# A nanobody against a bacterial antibiotic biosynthesis monooxygenase

The target, an antibiotic biosynthesis monooxygenase: MYAMTGKLYAKPGKRDQFIQVLLQAAEMVSELPECHMYLVTKDISNEDTISVIEIWDTKEAHDASLKIDEIREIIRGAMPLMGDPPKSVEMEVIGGYGLNL

The starting nanobody: QVQLVESGGGLVQAGGSLRLSCAASGSTSRISVTGWYRQAPGKERELVAAISTDGGPLYYADSVKGRFTISRDNAKNTVYLQMNSLKPEDTAVYYCAAWRWDGRPAYWGQGTQVTVSS

The predicted pose of the binder on its target:
Amino acid sequence: MYAMTGKLYAKPGKRDQFIQVLLQAAEMVSELPECHMYLVTKDISNEDTISVIEIWDTKEAHDASLKIDEIREIIRGAMPLMGDPPKSVEMEVIGGYGLNL
Amino acid sequence: QVQLVESGGGLVQAGGSLRLSCAASGSTSRISVTGWYRQAPGKERELVAAISTDGGPLYYADSVKGRFTISRDNAKNTVYLQMNSLKPEDTAVYYCAAWRWDGRPAYWGQGTQVTVSS
Repeated sequence: MYAMTGKLYAKPGKRDQFIQVLLQAAEMVSELPECHMYLVTKDISNEDTISVIEIWDTKEAHDASLKIDEIREIIRGAMPLMGDPPKSVEMEVIGGYGLNL
Repeated sequence: QVQLVESGGGLVQAGGSLRLSCAASGSTSRISVTGWYRQAPGKERELVAAISTDGGPLYYADSVKGRFTISRDNAKNTVYLQMNSLKPEDTAVYYCAAWRWDGRPAYWGQGTQVTVSS
């Protein structure tokens, strides 16, 4: 399985609004059988940083989700709330607890 | 990989105009958003304007609405920032950044200085 983490940077004071937009994206991807995890988290040490933790069947499934019109509209709605561009790390799932592999 | 090259900065009197260009080369097919950021001395970097590769302008900062226009020439893989009615407060290094919808790290240009004299 394909895993990624994305760091998203909000403008000062806008993190909670940005999180609400990302939770809309999480709700939409919950309908996709290829998506196994989509978590929206607050950075404890940096009040402007959000991390999203994602697990998908494949990288191609993740990439295809970004072309869904509703996902693209959610991203467009986030632009006024965003600081610097996002950063991500891609990973391969090897094993562990919490998912049915 | 993507390389971004900014041009068009310089010194201009208040009330004047400049047009910045951000030319992209390399593996540009997945770039979804291009944005112009600026950073004045002693200030945090701010997003000024952003444009979608296939959907037109996405965002303007309140401080530049009605004065700045972002546009794209797809044939040249170039994004422009037309800056009209320039103010001393617009003095900054302007950076173009490009990123993909998949959240991978952004590509950044070297920056171009814009100086607006009173």

Residues are numbered sequentially along each chain, without an antibody numbering scheme. On the target, the site spans a helical surface from Lys59 to Pro80, the loop from Met82 to Pro86, and a strand carrying Ser88 and Glu90, with Met4 and Lys11 nearby. The binder approaches it with its CDR loops and part of its framework.

Every structure and binding outcome here is a prediction, with no experimental measurement behind it. Each mutant is compared with the parent, meaning the best design so far.

## CDR3 and its neighbouring loops

A colleague suspects that T34V+R104V binds more poorly than the starting design. Is that so? No, it is predicted to bind more strongly, and it becomes the parent.

The binder's Arg104 forms a salt bridge with target Glu90 but also lies near the like charge of Lys59. Val104 instead makes a backbone hydrogen bond to target Ser88, while binder Arg30 takes over the bridge. Binder Asp102 also moves clear of target Asp63. Less repulsion may explain the gain, though position 34, which makes no lasting contact, could contribute indirectly.

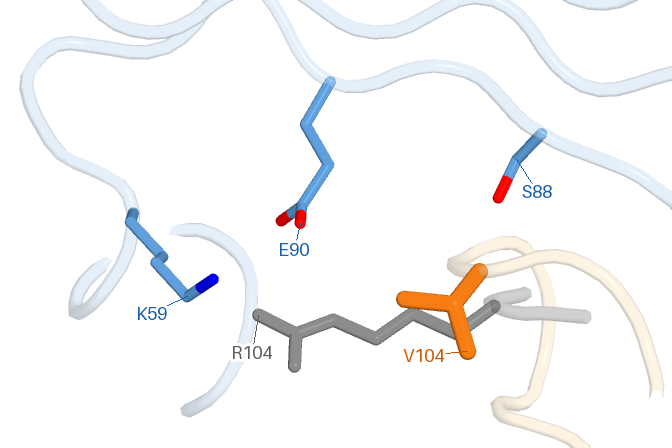
R104V beside target Lys59, Ser88 and Glu90, with the old side chain gray, the new one orange and target residues blue. Throughout, dashed lines are the polar contacts of just the one model drawn; the text goes by what most predictions agree on, which may be fewer bonds.

What does Y59A+D102N+A106D do to affinity? It lowers the predicted affinity sharply, and no reliable complex emerges.

In the parent, binder Tyr59 hydrogen-bonds to target Lys11 and rests against Met79 and Pro80. Binder Asp102 touches target Met4 and hydrogen-bonds to His62, despite lying near Glu54, and binder Ala106 meets target Pro85. Losing the tyrosine ring and pressing a charge against proline are both plausible costs.

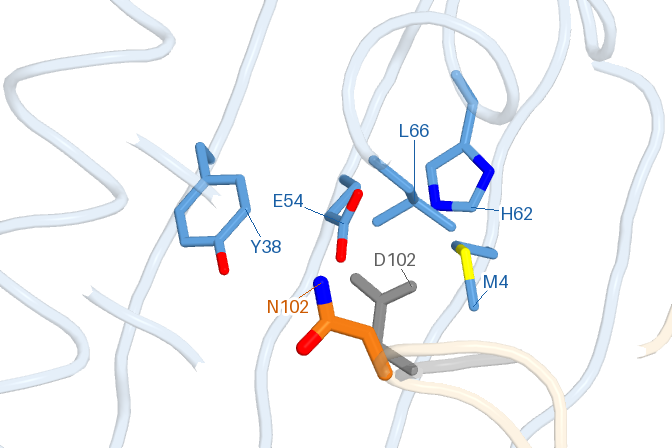
D102N with target Met4, Tyr38, Glu54, His62 and Leu66.

What does V33I+W101Y+A106T do to the strength of the complex? It strengthens the modelled complex, and these edits are carried forward.

Binder Trp101 lies against target Leu66 and Ile75, whereas Tyr101 lies against Ile75 and Arg72 and hydrogen-bonds to the arginine. Binder Thr106 keeps alanine's contact with target Pro85 and adds a hydrogen bond to the Pro86 backbone. Both new residues combine packing with a hydroxyl group, which may suit this partly polar surface. Binder position 33 only grazes target Met79, before and after.

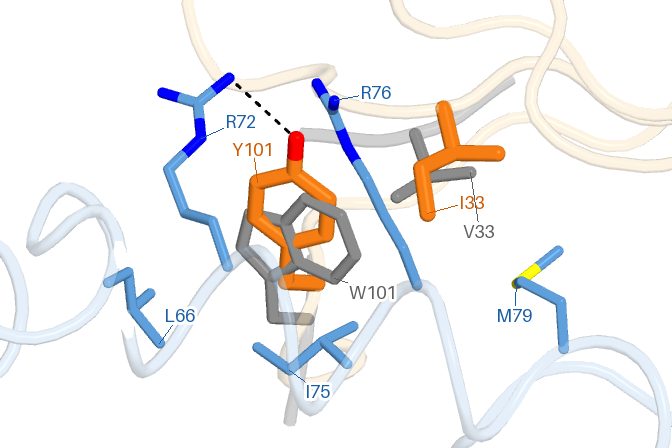
W101Y and V33I with target Leu66, Arg72, Ile75, Arg76 and Met79.

Would my colleague be justified in expecting weaker binding from D54S+R100S+P105Y? No, the computed binding is stronger, and this mutant becomes the parent.

The binder gives up the salt bridge from Asp54 to target Arg72, and the one from Arg100 to target Asp63. Arg100's contact with target Leu66 also goes, as does its closeness to Lys59. None of the new side chains holds a lasting contact, though binder Trp108 gains one with target Asp84. Relief of repulsion may help, but the contacts do not really explain the improvement.

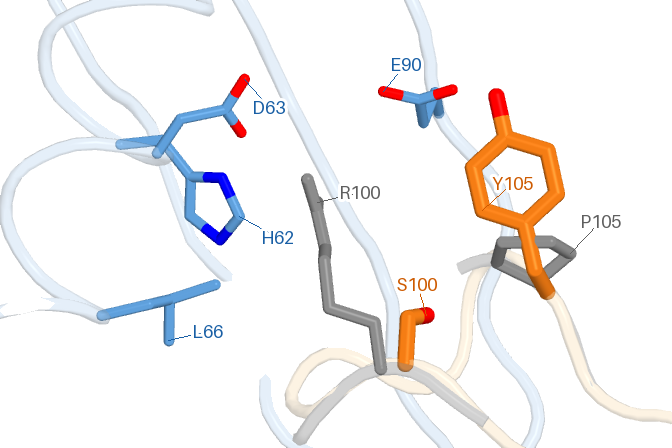
R100S and P105Y with target His62, Asp63, Leu66 and Glu90.

## Along the target's strand and proline-rich loop

How does affinity respond to Y101V+G103Y+T106V? The predicted affinity falls steeply, with no dependable binding geometry.

In this parent, binder Tyr101 spans target Leu66, Arg72 and Ile75, and binder Gly103 pairs backbone to backbone with target Ser88. Valine has less reach than tyrosine at 101 and lacks threonine's hydroxyl at 106, while a ring at 103 may crowd the strand. Any of these could be responsible.

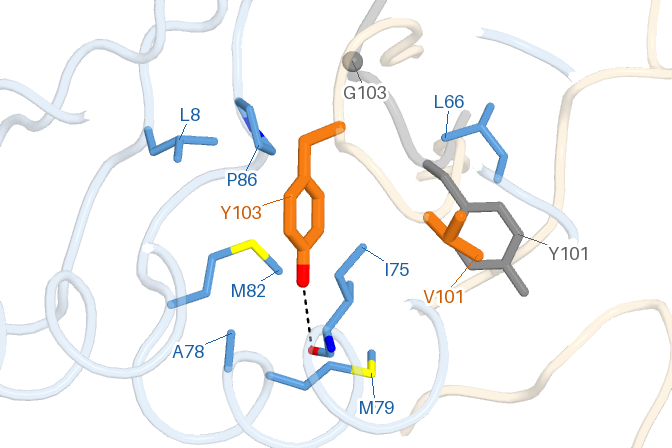
G103Y and Y101V with target Leu66, Ile75, Met79, Met82 and Pro86.

What becomes of the complex with W99L+T106F? It is predicted to be much weaker, and the binder cannot be placed with confidence.

The parent's Trp99 covers target Met82, Pro85 and Pro86, and its Thr106 engages the same prolines. Flat aromatic rings stack well against proline, so leucine is probably a poor substitute. Phenylalanine at 106 adds bulk and cannot make threonine's side-chain hydrogen bond to the Pro86 backbone.

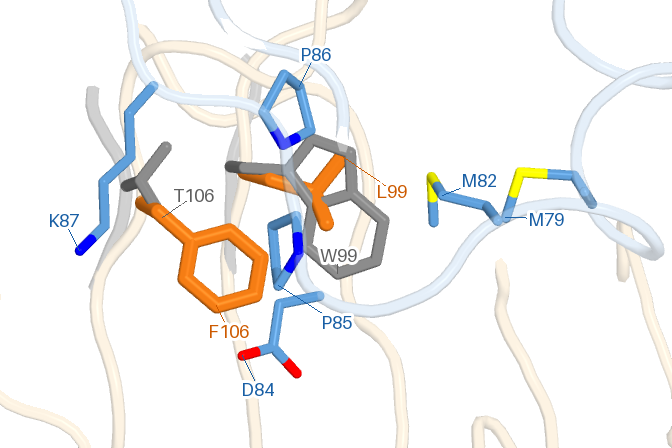
T106F and W99L laid onto the parent's pose, with target Met82, Pro85 and Pro86.

## CDR2 and the CDR3 tip

My colleague thinks R30N+L58F+Y59F binds more poorly than the parent. Do you agree? The prediction does, by a wide margin.

Binder Asn30 touches target Leu66 where arginine sat near Lys59, and binder Phe58 meets target Met79 where leucine brushed Arg76. Binder Phe59, however, loses tyrosine's hydrogen bond to target Lys11 and its hold on Met79 and Pro80. The whole binder shifts, with its Ser29 reaching target Lys67 and Arg72 and its Tyr37 leaving target Gly83 and Asp84. The new contacts apparently fail to repay those losses.

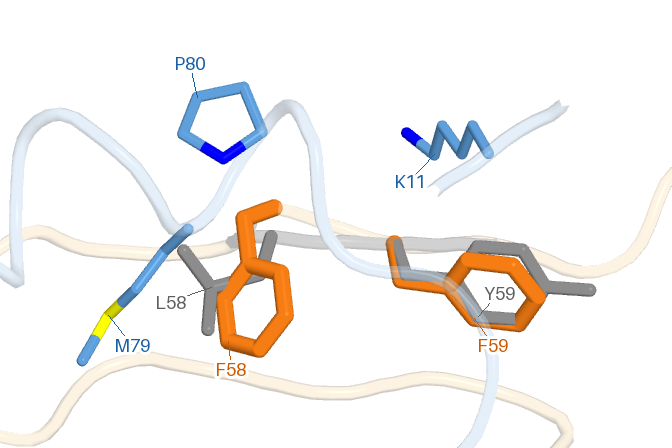
Y59F and L58F with target Lys11, Met79 and Pro80, the old binder laid onto the new pose.

What does Y59G+G103M do to affinity? It greatly lowers the expected affinity, leaving no trustworthy model of the complex.

Glycine at binder position 59 removes the side chain that meets target Lys11, Met79 and Pro80. Methionine at 103 adds one where the binder's backbone approaches target Ser88. Either edit might suffice, and this mutant cannot separate them.

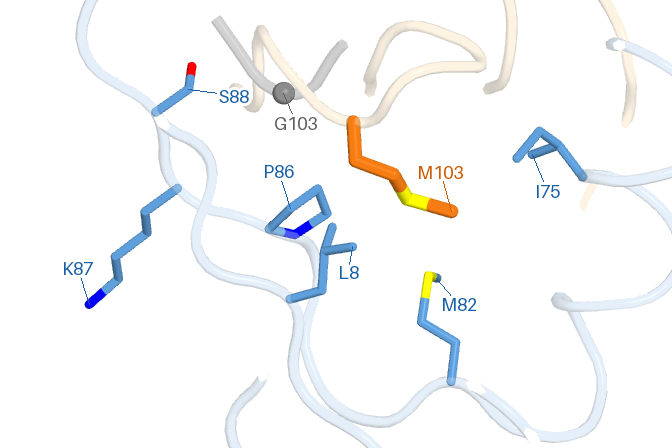
G103M with target Leu8, Ile75, Met82, Pro86, Lys87 and Ser88.

Does D102G+V104A strengthen the complex or weaken it? It weakens the modelled complex.

Both new binder residues make backbone hydrogen bonds to target Ser88. Gone, though, are Asp102's contacts with target Met4, His62 and Leu66, and Val104's with Met4 and Glu90. Side-chain packing here seems to be worth more than escaping the repulsion between binder Asp102 and target Asp63.

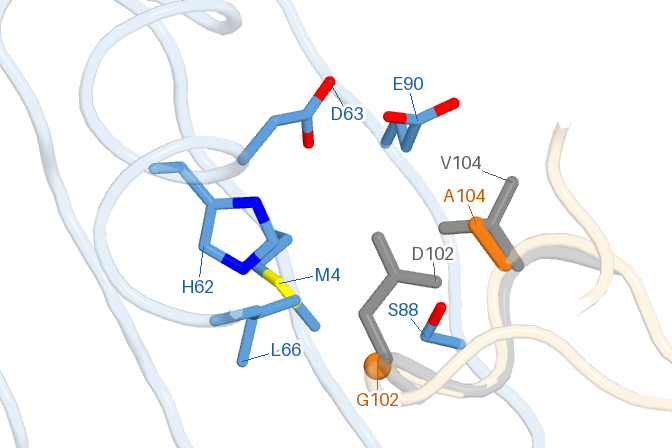
D102G and V104A with target Met4, His62, Asp63, Leu66, Ser88 and Glu90.

Is P57F+Y101S a poorer binder than the parent, as my colleague supposes? Yes, it is predicted to bind more weakly.

Binder Phe57 leans on target Arg76 and Met79, in place of Pro57's backbone hydrogen bond to Arg76, and binder Ile33 settles against Met79. Binder Ser101 still touches target Ile75 but loses Leu66 and Arg72. Extra packing around Met79 does not appear to make up for what is lost.

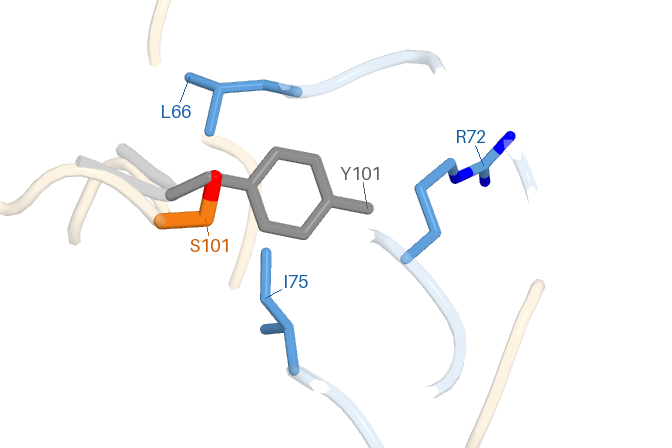
Y101S with target Leu66, Arg72 and Ile75.

Where does P57W+A97S+G103L take affinity? Far down, by prediction, and no convincing bound arrangement is found.

The parent's Pro57 and Gly103 bond through their backbones to target Arg76 and Ser88, respectively, while its Ala97 just skims target Pro85. Large side chains at 57 and 103 may disturb these close approaches, although that remains an inference.

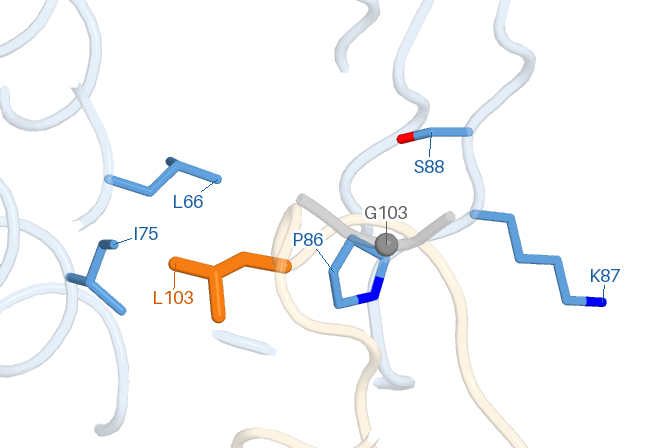
G103L laid onto the parent's pose, with target Leu66, Ile75, Pro86, Lys87 and Ser88.

What does Y59D+Y101K+D102E do to the strength of the complex? It weakens it severely in the modelling, which yields no credible placement.

Charged residues replace both binder tyrosines, removing the rings that cover target Met79 and Pro80 on one side and Leu66 and Ile75 on the other. Lysine may also be unwelcome near target Arg72. Glutamate at 102 keeps the binder's negative charge but lengthens a side chain that fits against target Met4, His62 and Leu66.

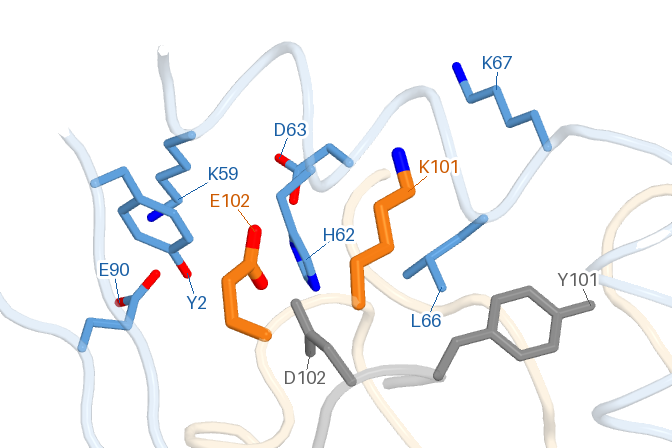
D102E and Y101K with target Lys59, His62, Asp63, Leu66 and Glu90.

## Around the target's helical surface

My colleague expects S54R+L58M+Y101H to bind less well than the parent. What is your opinion? The computed binding is indeed weaker.

Binder Arg54, like serine, finds no lasting partner, while Met58 gains packing against target Arg76 and Met79. Binder His101 retains only target Ile75, just as serine did, and binder Trp108 loses target Asp84. Histidine's smaller, more polar ring may be unable to span Leu66 and Arg72.

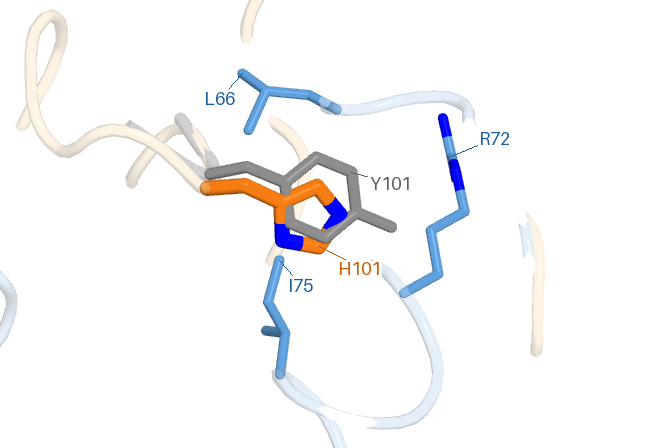
Y101H with target Leu66, Arg72 and Ile75.

What happens to affinity with S54N+Y101T+G103P? The predicted affinity drops a long way.

Binder Asn54 only brushes target Arg72, and Thr101 trades tyrosine's broad packing for glancing contact with target Asp63 and Leu66. Binder Pro103, which has no backbone NH, loses the pairing with target Ser88 and merely grazes Glu90. Binder Val104 picks up a backbone bond to Ser88, but Asp102 lets go of target Met4, His62 and Ser88, suggesting a displaced loop tip.

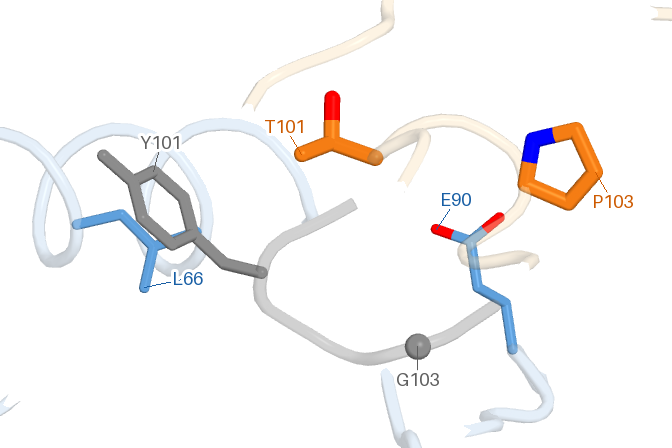
Y101T and G103P with target Leu66 and Glu90, the old binder laid onto the new pose.

How does the complex fare with S54Q+A97P+S100E? It is predicted to be far weaker.

The contacts explain little. Binder Gln54 skims target Arg72, Pro97 sits more firmly against target Pro85 than alanine did, Glu100 has no lasting partner, and Trp108 loses target Asp84. Proline might strain the base of CDR3, or glutamate might be repelled by the target's acidic residues.

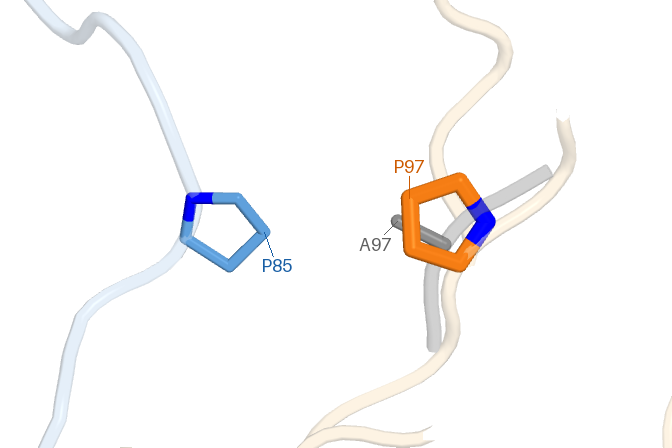
A97P with target Pro85.

Does I33V+Y101W+G103L bind more poorly than the parent, as my colleague believes? Yes, much more poorly, according to the prediction.

Binder Val33 and Trp99 gain packing against target Met79, and Trp101 meets Ile75 and Met79 while abandoning Leu66 and Arg72. Binder Leu103 touches target Pro86 and still makes a backbone bond to Ser88, so a side chain here need not abolish that bond. Its neighbour Asp102, however, loses target Met4 and Ser88. Added bulk probably unseats the loop tip.

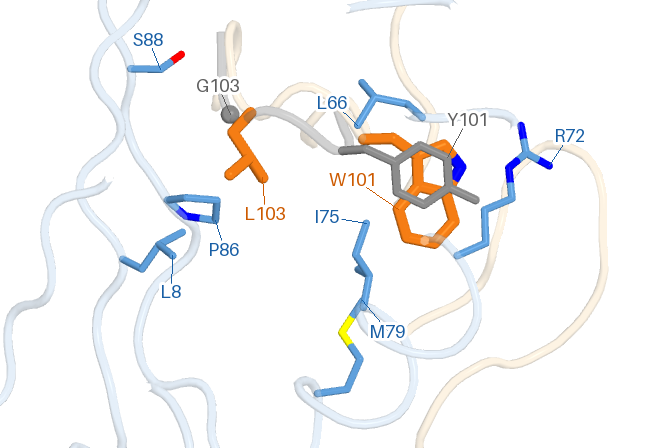
Y101W and G103L with target Leu66, Arg72, Ile75, Met79, Pro86 and Ser88.

## What this target wants from a binder

The best design carries V33I+T34V+D54S+R100S+W101Y+R104V+P105Y+A106T. It is predicted to bind far better than the starting nanobody, with a confidently modelled interface.

Its sequence: QVQLVESGGGLVQAGGSLRLSCAASGSTSRISIVGWYRQAPGKERELVAAISTSGGPLYYADSVKGRFTISRDNAKNTVYLQMNSLKPEDTAVYYCAAWSYDGVYTYWGQGTQVTVSS

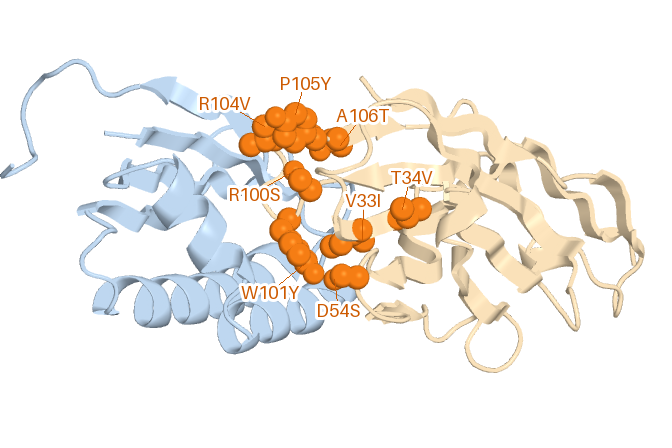
The whole final complex, with the target pale blue, the binder pale orange and the side chains that differ from the start as orange spheres.

Every mutant combines edits, so preferences at single positions are inferences. The predictions favor aromatic binder residues at 59, 99 and 101: tyrosine for target Lys11, Met79 and Pro80, tryptophan for Met82, Pro85 and Pro86, and tyrosine again for Leu66, Arg72 and Ile75.

In the rest of CDR3, they favor Asp102 against target Met4 and His62, Gly103 close to Ser88, a compact, uncharged Val104, and Thr106 with a hydroxyl for the Pro86 backbone. The binder's framework residues Tyr37, Arg45 and Trp108, never edited, hold the target loop from Gly83 to Pro85, with Arg45 forming a salt bridge to Asp84.

The predictions argue against replacing Tyr59 or Tyr101, putting any of the tested side chains at 103, or trimming 102 and 104 together. They do not require the original salt bridges from binder positions 54, 100 and 104, and they do not reward extra packing on target Met79 when established contacts are lost along the way.